# Mutating a nanobody against NTF2-related export protein

The target is NTF2-related export protein from Mollusca: MPPTEDLAAKIDQASEAGEQFAKLYYETFDKKRHMLNKLYLDSATMVWNGNGVSGLESIQKYLEGLPVTEHRMESLDCQPISDKVSGGQFSIIVKTYGTVKYQNRKAKTFHQNFMLTSQNNVWKVVSDSFRFQD

The starting nanobody, numbered sequentially along its chain: QLQLVETGGGLVKPGGSLRLSCVVSGFAFRKQVLAWVRQAPGKELEWVSSISVYVGITYYEDSVKGRFTISTDNAKNTLYLQMSSLKPEDTAVYYCARIDQFYGDPLYWGQGTQVTVSS

The two are predicted to dock like this:
Amino acid sequence: MPPTEDLAAKIDQASEAGEQFAKLYYETFDKKRHMLNKLYLDSATMVWNGNGVSGLESIQKYLEGLPVTEHRMESLDCQPISDKVSGGQFSIIVKTYGTVKYQNRKAKTFHQNFMLTSQNNVWKVVSDSFRFQD
Amino acid sequence: QLQLVETGGGLVKPGGSLRLSCVVSGFAFRKQVLAWVRQAPGKELEWVSSISVYVGITYYEDSVKGRFTISTDNAKNTLYLQMSSLKPEDTAVYYCARIDQFYGDPLYWGQGTQVTVSS
Repeated sequence: MPPTEDLAAKIDQASEAGEQFAKLYYETFDKKRHMLNKLYLDSATMVWNGNGVSGLESIQKYLEGLPVTEHRMESLDCQPISDKVSGGQFSIIVKTYGTVKYQNRKAKTFHQNFMLTSQNNVWKVVSDSFRFQD
Repeated sequence: QLQLVETGGGLVKPGGSLRLSCVVSGFAFRKQVLAWVRQAPGKELEWVSSISVYVGITYYEDSVKGRFTISTDNAKNTLYLQMSSLKPEDTAVYYCARIDQFYGDPLYWGQGTQVTVSS
């Protein structure tokens, strides 16, 4: 049997980190988008509304090409990923739901799923999936 | 107001030991990623070790693995660095820092404490 983890502590940390991450992510996206690349692993992948993007440089370029945005996160779920699945790294899933308004456009409902992993006590996005929910 | 105060530095011979302390005030200690960083004269800041306080997960720079131990006393809001088998190459000003757990940059650090390892 694998060593027992302190699951309660990991659940609490997943909730804390996930909430802080989501607030930072959308603030960075809306106000300091050039800094988004710092939140991703070099090897991260993204699917943005059906469009697959691989690698940090391509993700940055894709996201900077999007219009000016205003996100409002309305709900969030966070949970840790089993070490067995993550290969022993402390990793979490962050699911967000909310609305995004593009400049001079009607707000759209969205949902987004992140996988984060902790490297050297710093959280990085491993994968990112965004979709409009009309 | 956020404060980090380092103590415990000094002069020590090679092979010796020191324990650095950092008292943290002005923010929630248990929710932080804290680190020891150091700067030798004329050199850039070098990350030494970090800890996620709540989960207790630690990391070490390769050159200090097995010689240094990072730890906390949560009741005293204090971060420690136990240094053993000290080498002249460990001579530096040591800083306690709060790390941005998403960007990885030091957000705040103290005035530092000098560690000198020499014969």

Every structure and binding effect described here is computed, not measured.

## Q101N and F102W

What happens when binder CDR3 takes a shorter amide, Q101N, and a larger ring, F102W?

Result: Predicted binding is far weaker, so the starting nanobody remains the working design. Binder Gln101 originally hydrogen-bonds to target Gln20 and Trp123, while Phe102 nestles among target Ala17, Gln20, Phe21, Leu24 and Trp123. The mutant cannot be placed reliably, and neither mutation can be blamed alone.

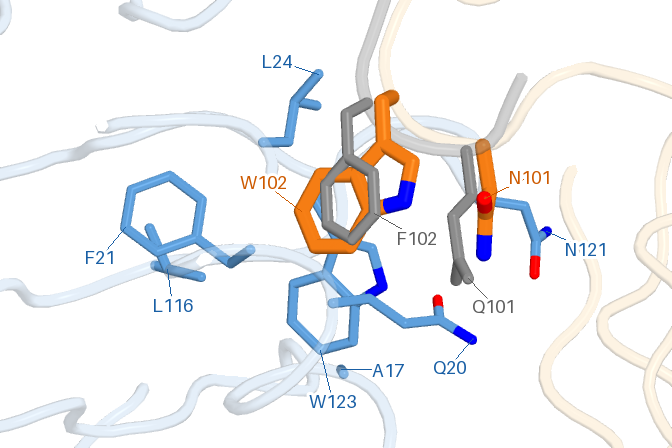
Q101N and F102W near target Gln20, Phe21 and Trp123, with old side chains gray, new ones orange and target residues blue. These views use one predicted model apiece and draw its polar contacts as dashes; a bond that most other predictions lack is treated as absent in the text.

## Y103L

How does Y103L, an aliphatic replacement for a CDR3 ring, fare?

Result: Predicted binding is about the same, and the working design keeps tyrosine. Tyr103 lies against target Leu24, Met35, Lys38 and Leu39 and hydrogen-bonds to Thr28. Leucine retains only Lys38, and binder Tyr54 loses its hydrogen bond to target Asp12. The contacts do not explain why these losses cost so little.

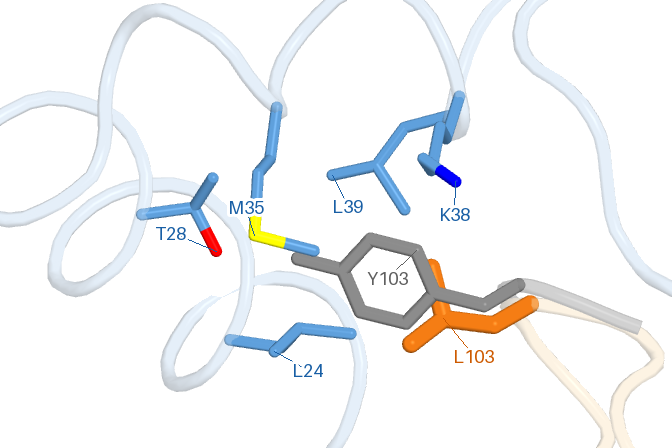
Y103L beside target Leu24, Thr28, Met35, Lys38 and Leu39.

## Y54Q and Q101E

What comes of pairing Y54Q in CDR2 with Q101E in CDR3?

Result: The pair is computed to be neutral and is not kept. Tyr54 rests on target Ala9 and Asp12 and hydrogen-bonds to the latter, whereas glutamine only grazes that helix. Glu101 holds target Trp123 but loses the bond to Gln20. Binder Lys31 stops packing against target Glu16, while binder Asp105 gains a salt bridge to target Lys38, which may offset the losses.

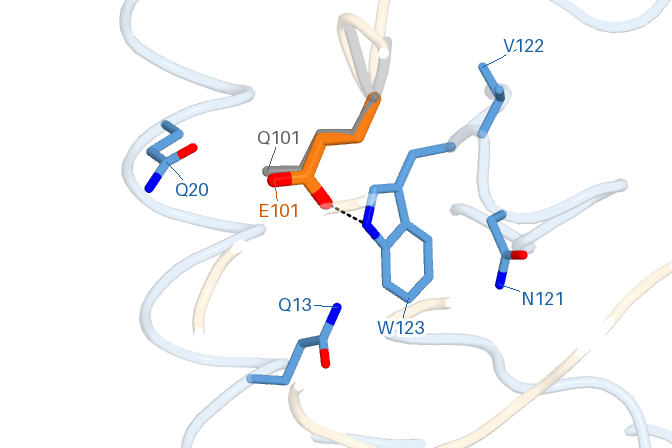
Q101E with target Gln13, Gln20 and Trp123.

## K31N and S50H

What if K31N removes a charge from CDR1 while S50H adds a ring to CDR2?

Result: This design is computed to be strongly unfavorable and is dropped. In the working design, Lys31 forms a salt bridge with target Glu16, and Ser50 hydrogen-bonds to target Asn121. Lost charge pairing or crowding could be responsible, but the mutant has no dependable modelled position to inspect.

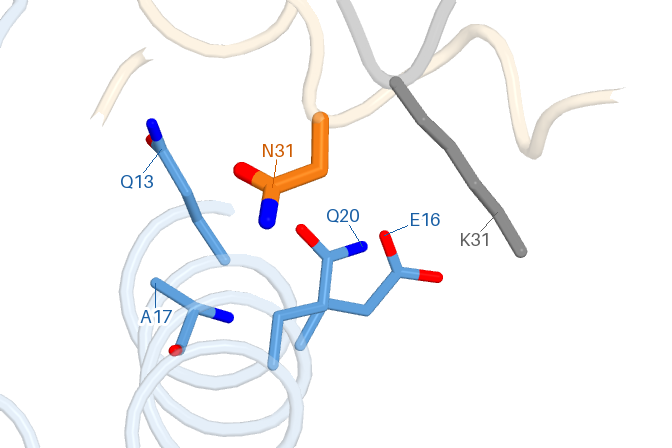
K31N near target Gln13, Glu16, Ala17 and Gln20.

## Q101E

What does Q101E, an acid in place of an amide, do alone?

Result: Predicted binding is essentially unchanged, and Gln101 stays. Glutamate preserves the packing and hydrogen bonds with target Trp123, including the one between backbones, and trades target Gln20 for Gln13 as a hydrogen-bond partner. Its similar length and shape probably let it fill the same role.

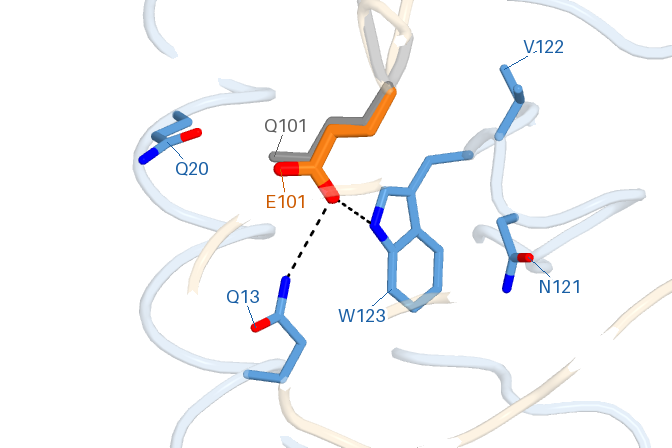
Q101E among target Gln13, Gln20, Val122 and Trp123.

## V33N and V55N

How does the binder respond when two valines turn polar, V33N in CDR1 and V55N in CDR2?

Result: Predicted binding is weaker, so both valines remain. Position 33 exchanges packing against target Asn121 for a hydrogen bond to its backbone. Position 55 gives up packing against target Ala9, Lys10, Gln13 and Phe90 for a hydrogen bond to Gln13. Binder Ser52 also bonds to Gln13, but Ile51 loses its backbone bond to target Asn121 and Phe102 loses target Ala17. The new polar contacts seem not to repay the lost packing, though the two mutations cannot be separated.

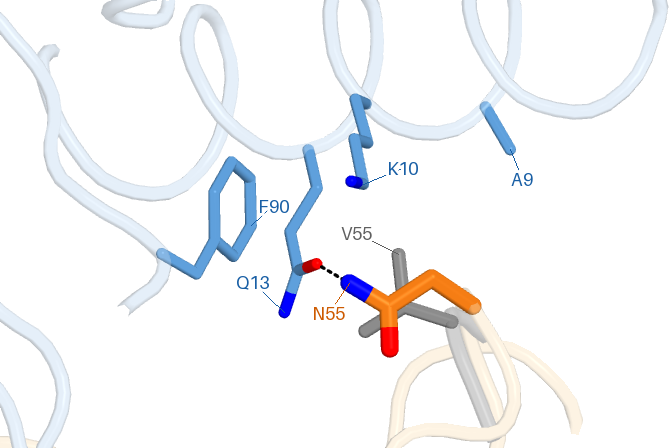
V55N beside target Ala9, Lys10, Gln13 and Phe90.

## S50T

Does adding a methyl group in CDR2 through S50T matter?

Result: The computed effect is negligible, and serine is retained. Both side chains offer a hydroxyl and hydrogen-bond to target Asn121, which may explain the tolerance. Binder Ile51 and Tyr54 lose their bonds to target Asn121 and Asp12, respectively, without evident cost.

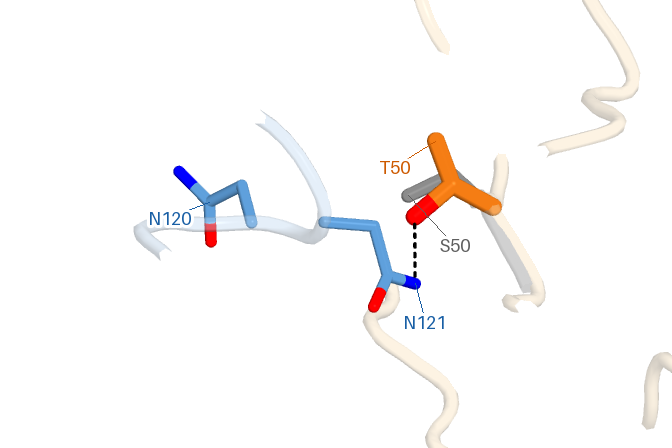
S50T next to target Asn120 and Asn121.

## Y54H

What follows when Y54H puts a smaller ring in CDR2?

Result: Predicted binding holds level, leaving the working design as it is. Histidine keeps tyrosine's packing against target Ala9 and Asp12 and adds Gln13, perhaps balancing the lost hydrogen bond to Asp12.

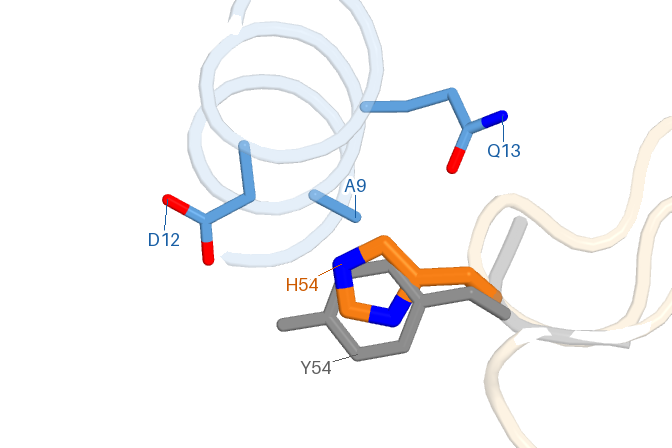
Y54H with target Ala9, Asp12 and Gln13.

## F102L

How does F102L, which keeps this CDR3 position hydrophobic without a ring, turn out?

Result: The mutation is computed to be highly unfavorable and is discarded. No reliable bound arrangement emerges. Phenylalanine fits between the target helix bearing Phe21 and the strand bearing Trp123, and leucine plausibly lacks the size and flat face to fill that space.

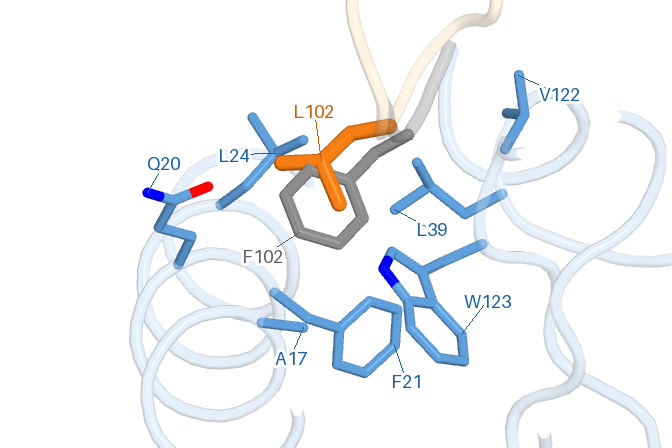
F102L amid target Ala17, Gln20, Phe21, Leu24 and Trp123.

## S52A and G104P

What happens when S52A removes a CDR2 hydroxyl and G104P stiffens CDR3?

Result: Predicted binding is much weaker, and neither mutation is kept. Ser52 only brushes target Gln13 and Asn121, as Gly104 does target Val122, yet the mutant cannot be positioned with confidence. Proline may forbid a backbone shape that glycine allows, but this design does not isolate it.

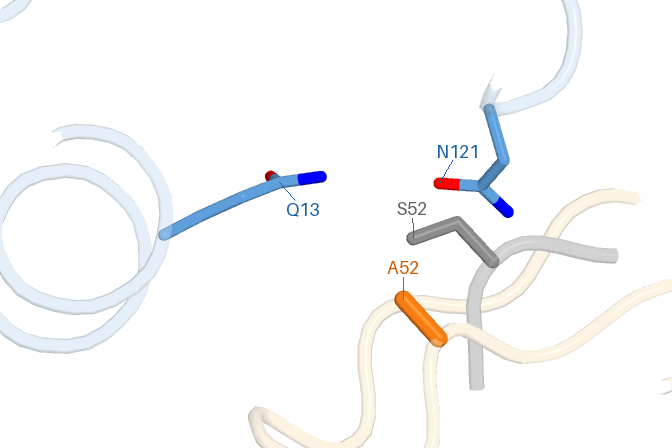
S52A near target Gln13 and Asn121.

## Y59S

What is the effect of Y59S, which trades a CDR2 ring for a short hydroxyl side chain?

Result: Predicted binding is stronger, and Y59S enters the working design. Tyrosine leans on the target loop at Asn120 and Asn121, while serine still touches Asn120 and now hydrogen-bonds to it. A small polar group may suit this loop better, even though binder Lys31 and Val33 lose their packing against target Glu16 and Asn121, respectively.

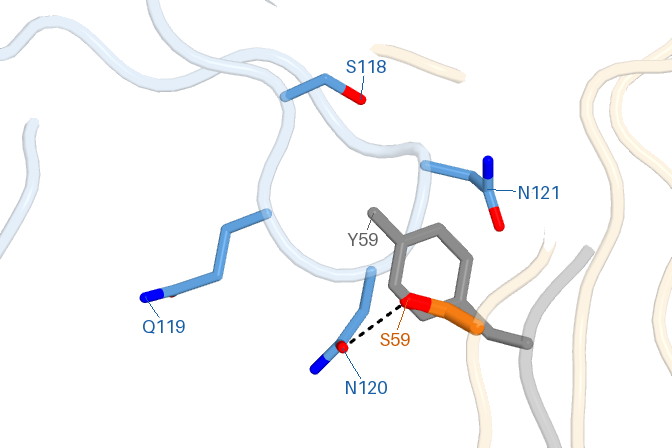
Y59S beside target Ser118, Gln119, Asn120 and Asn121.

## G104D

With Ser59 in place, what does an acid in CDR3, G104D, bring?

Result: It is computed to be very unfavorable, so glycine stays. Aspartate presses against target Val122, which glycine hardly reaches. Binder Lys31 and Val33 regain their packing and Ser52 bonds to target Gln13, while Ser50 loses packing against target Asn121. These contacts, mostly gains, do not explain the outcome. Backbone strain or a charge beside valine might.

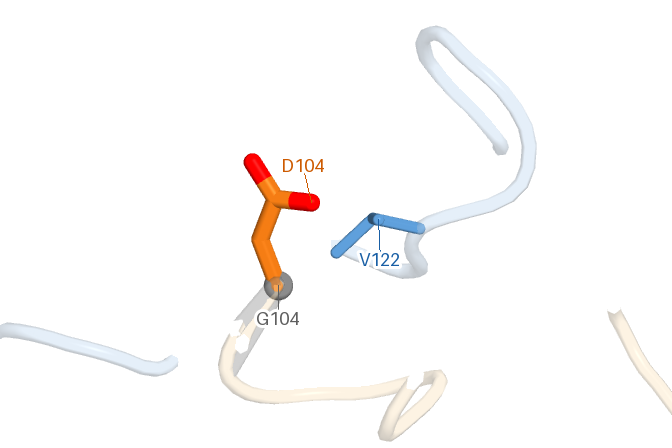
G104D next to target Val122.

## F102T

How does a small, polar, branched side chain do in CDR3 with F102T?

Result: Far weaker binding is predicted, and Phe102 remains. As with leucine, there is no trustworthy model of the complex. Threonine probably leaves much of the largely hydrophobic site around target Phe21, Leu24 and Trp123 unfilled.

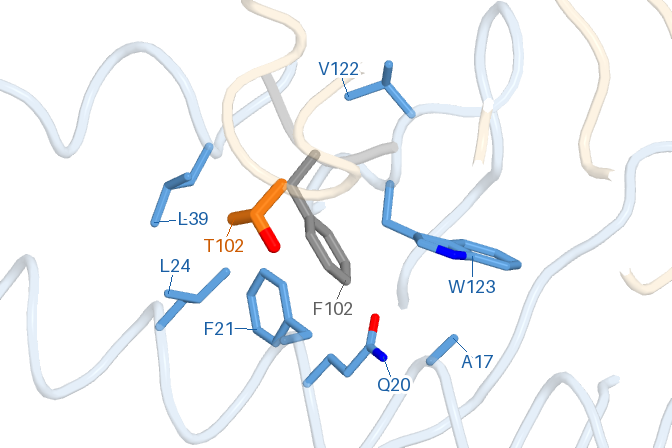
F102T amid target Ala17, Phe21, Leu24 and Trp123.

## Y103G

What if Y103G removes this CDR3 side chain altogether?

Result: The computed effect is strongly unfavorable, and the mutation is set aside. In the working design, Tyr103 covers target Leu24, Lys38 and Leu39, whereas glycine merely skims the surface. Binder Phe102 also loses its backbone bond to target Lys124, and gains such as a salt bridge from binder Asp105 to target Lys38 do not compensate. Since leucine is tolerated earlier, the position appears to need hydrophobic bulk, or less flexibility than glycine brings.

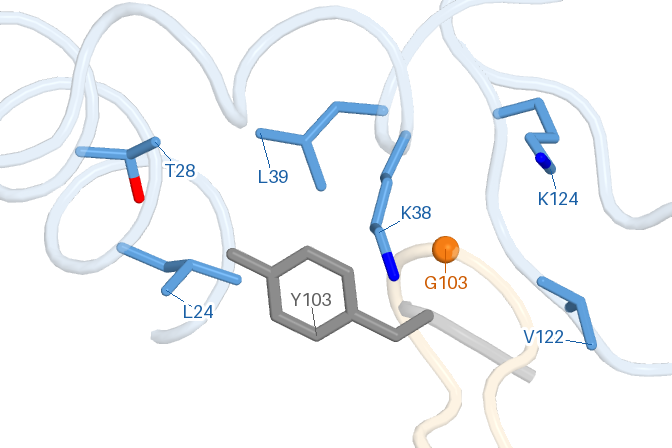
Y103G with target Leu24, Lys38, Leu39 and Lys124.

## G56S and Y103F

What comes of adding a hydroxyl in CDR2, G56S, while removing one in CDR3, Y103F?

Result: The pair is computed to be favorable, and both join the working design. Phe103 keeps target Leu24, Lys38 and Leu39 and adds Met35, although binder Phe102 loses its backbone bond to target Lys124. Position 56 makes no lasting target contact before or after. A nonpolar ring may suit this largely hydrophobic patch, but Ser56 could act through loop shape, so neither earns sole credit.

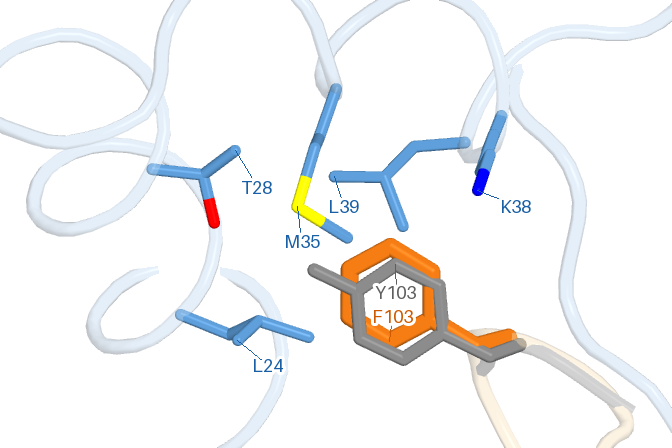
Y103F beside target Leu24, Thr28, Met35, Lys38 and Leu39.

## G104W

How does G104W, a large ring beside binder Phe103, fare?

Result: Predicted binding is much weaker, and the working design keeps Gly104. Tryptophan turns a glancing contact with target Val122 into packing. Binder Ser59 shifts its hydrogen bond from target Asn121 to Asn120, Ser50 loses its bond to the Asn120 backbone, and Tyr54 gains contact with target Gln13. That such different side chains as aspartate and tryptophan both fare badly suggests a need for glycine's small size or backbone freedom.

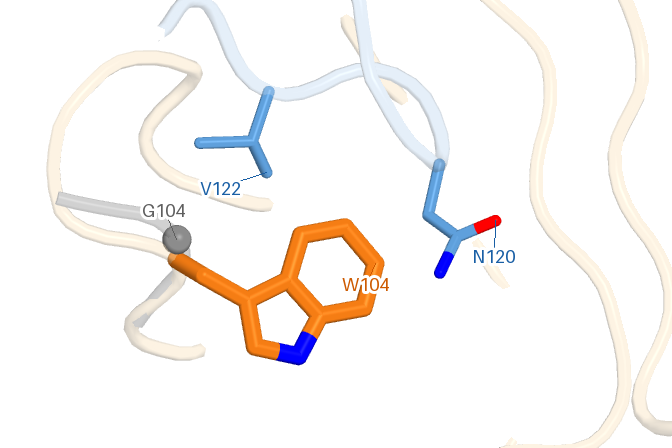
G104W near target Asn120 and Val122.

## Y54M

What does Y54M, a flexible hydrophobic chain in place of a CDR2 ring, do?

Result: Stronger binding is predicted, and Y54M is carried forward. Methionine lies along target Asp12 and Gln13, giving up tyrosine's contact with Ala9 and its hydrogen bond to Asp12. Binder Arg30 now forms a salt bridge with Asp12. Methionine may leave room for that pairing while keeping the helix covered, but freeing Asp12 seems insufficient alone, since histidine also drops the hydrogen bond without a gain.

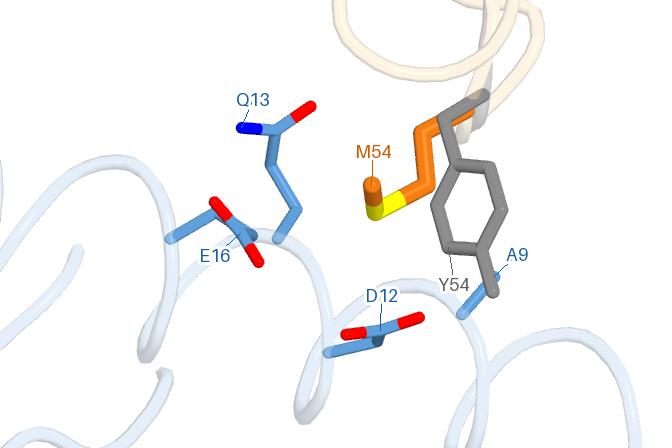
Y54M with target Ala9, Asp12, Gln13 and Glu16.

## Y54M, G56S, Y59S and Y103F together

The best design carries these four mutations. Its predicted binding is far stronger than the starting nanobody's, and its interface is modelled with confidence.

Its sequence: QLQLVETGGGLVKPGGSLRLSCVVSGFAFRKQVLAWVRQAPGKELEWVSSISVMVSITSYEDSVKGRFTISTDNAKNTLYLQMSSLKPEDTAVYYCARIDQFFGDPLYWGQGTQVTVSS

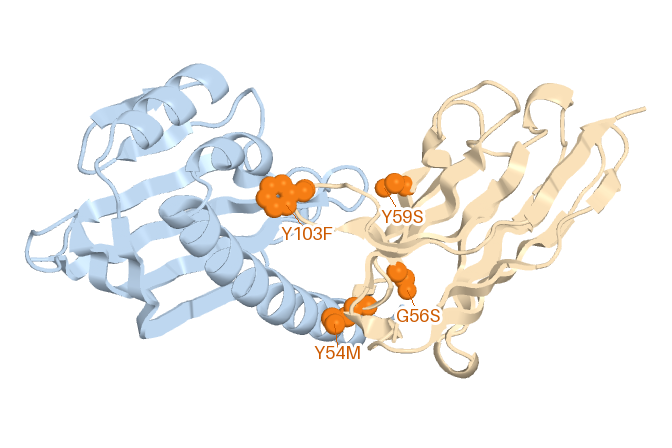
The whole final complex, with the target pale blue, the binder pale orange and side chains that differ from the start as orange spheres.

## What this target wants from a binder

The predictions favor a CDR3 anchored by Phe102 among target Phe21, Leu24 and Trp123. Binder position 101 accepts glutamine or glutamate, both of which pair backbones with Trp123. Position 103 calls for a sizeable hydrophobic side chain, with phenylalanine covering target Leu24, Met35, Lys38 and Leu39 in the best design, and position 104 does best as glycine.

In CDR2, they favor small hydroxyl side chains at positions 50 and 59, facing target Asn120 and Asn121, with Ser52 adding a hydrogen bond. Hydrophobic Met54, Val55 and Ile57 cover the target surface from Ala9 to Gln13 and over to Phe90. In CDR1, positively charged Arg30 and Lys31 meet target Asp12 and Glu16.

The predictions argue against shrinking binder Phe102, stripping the side chain from position 103 or replacing Gly104, even when the replacement adds contacts. They also disfavor Q101N with F102W, K31N with S50H, V33N with V55N, and S52A with G104P, although each of those warnings applies only to the pair.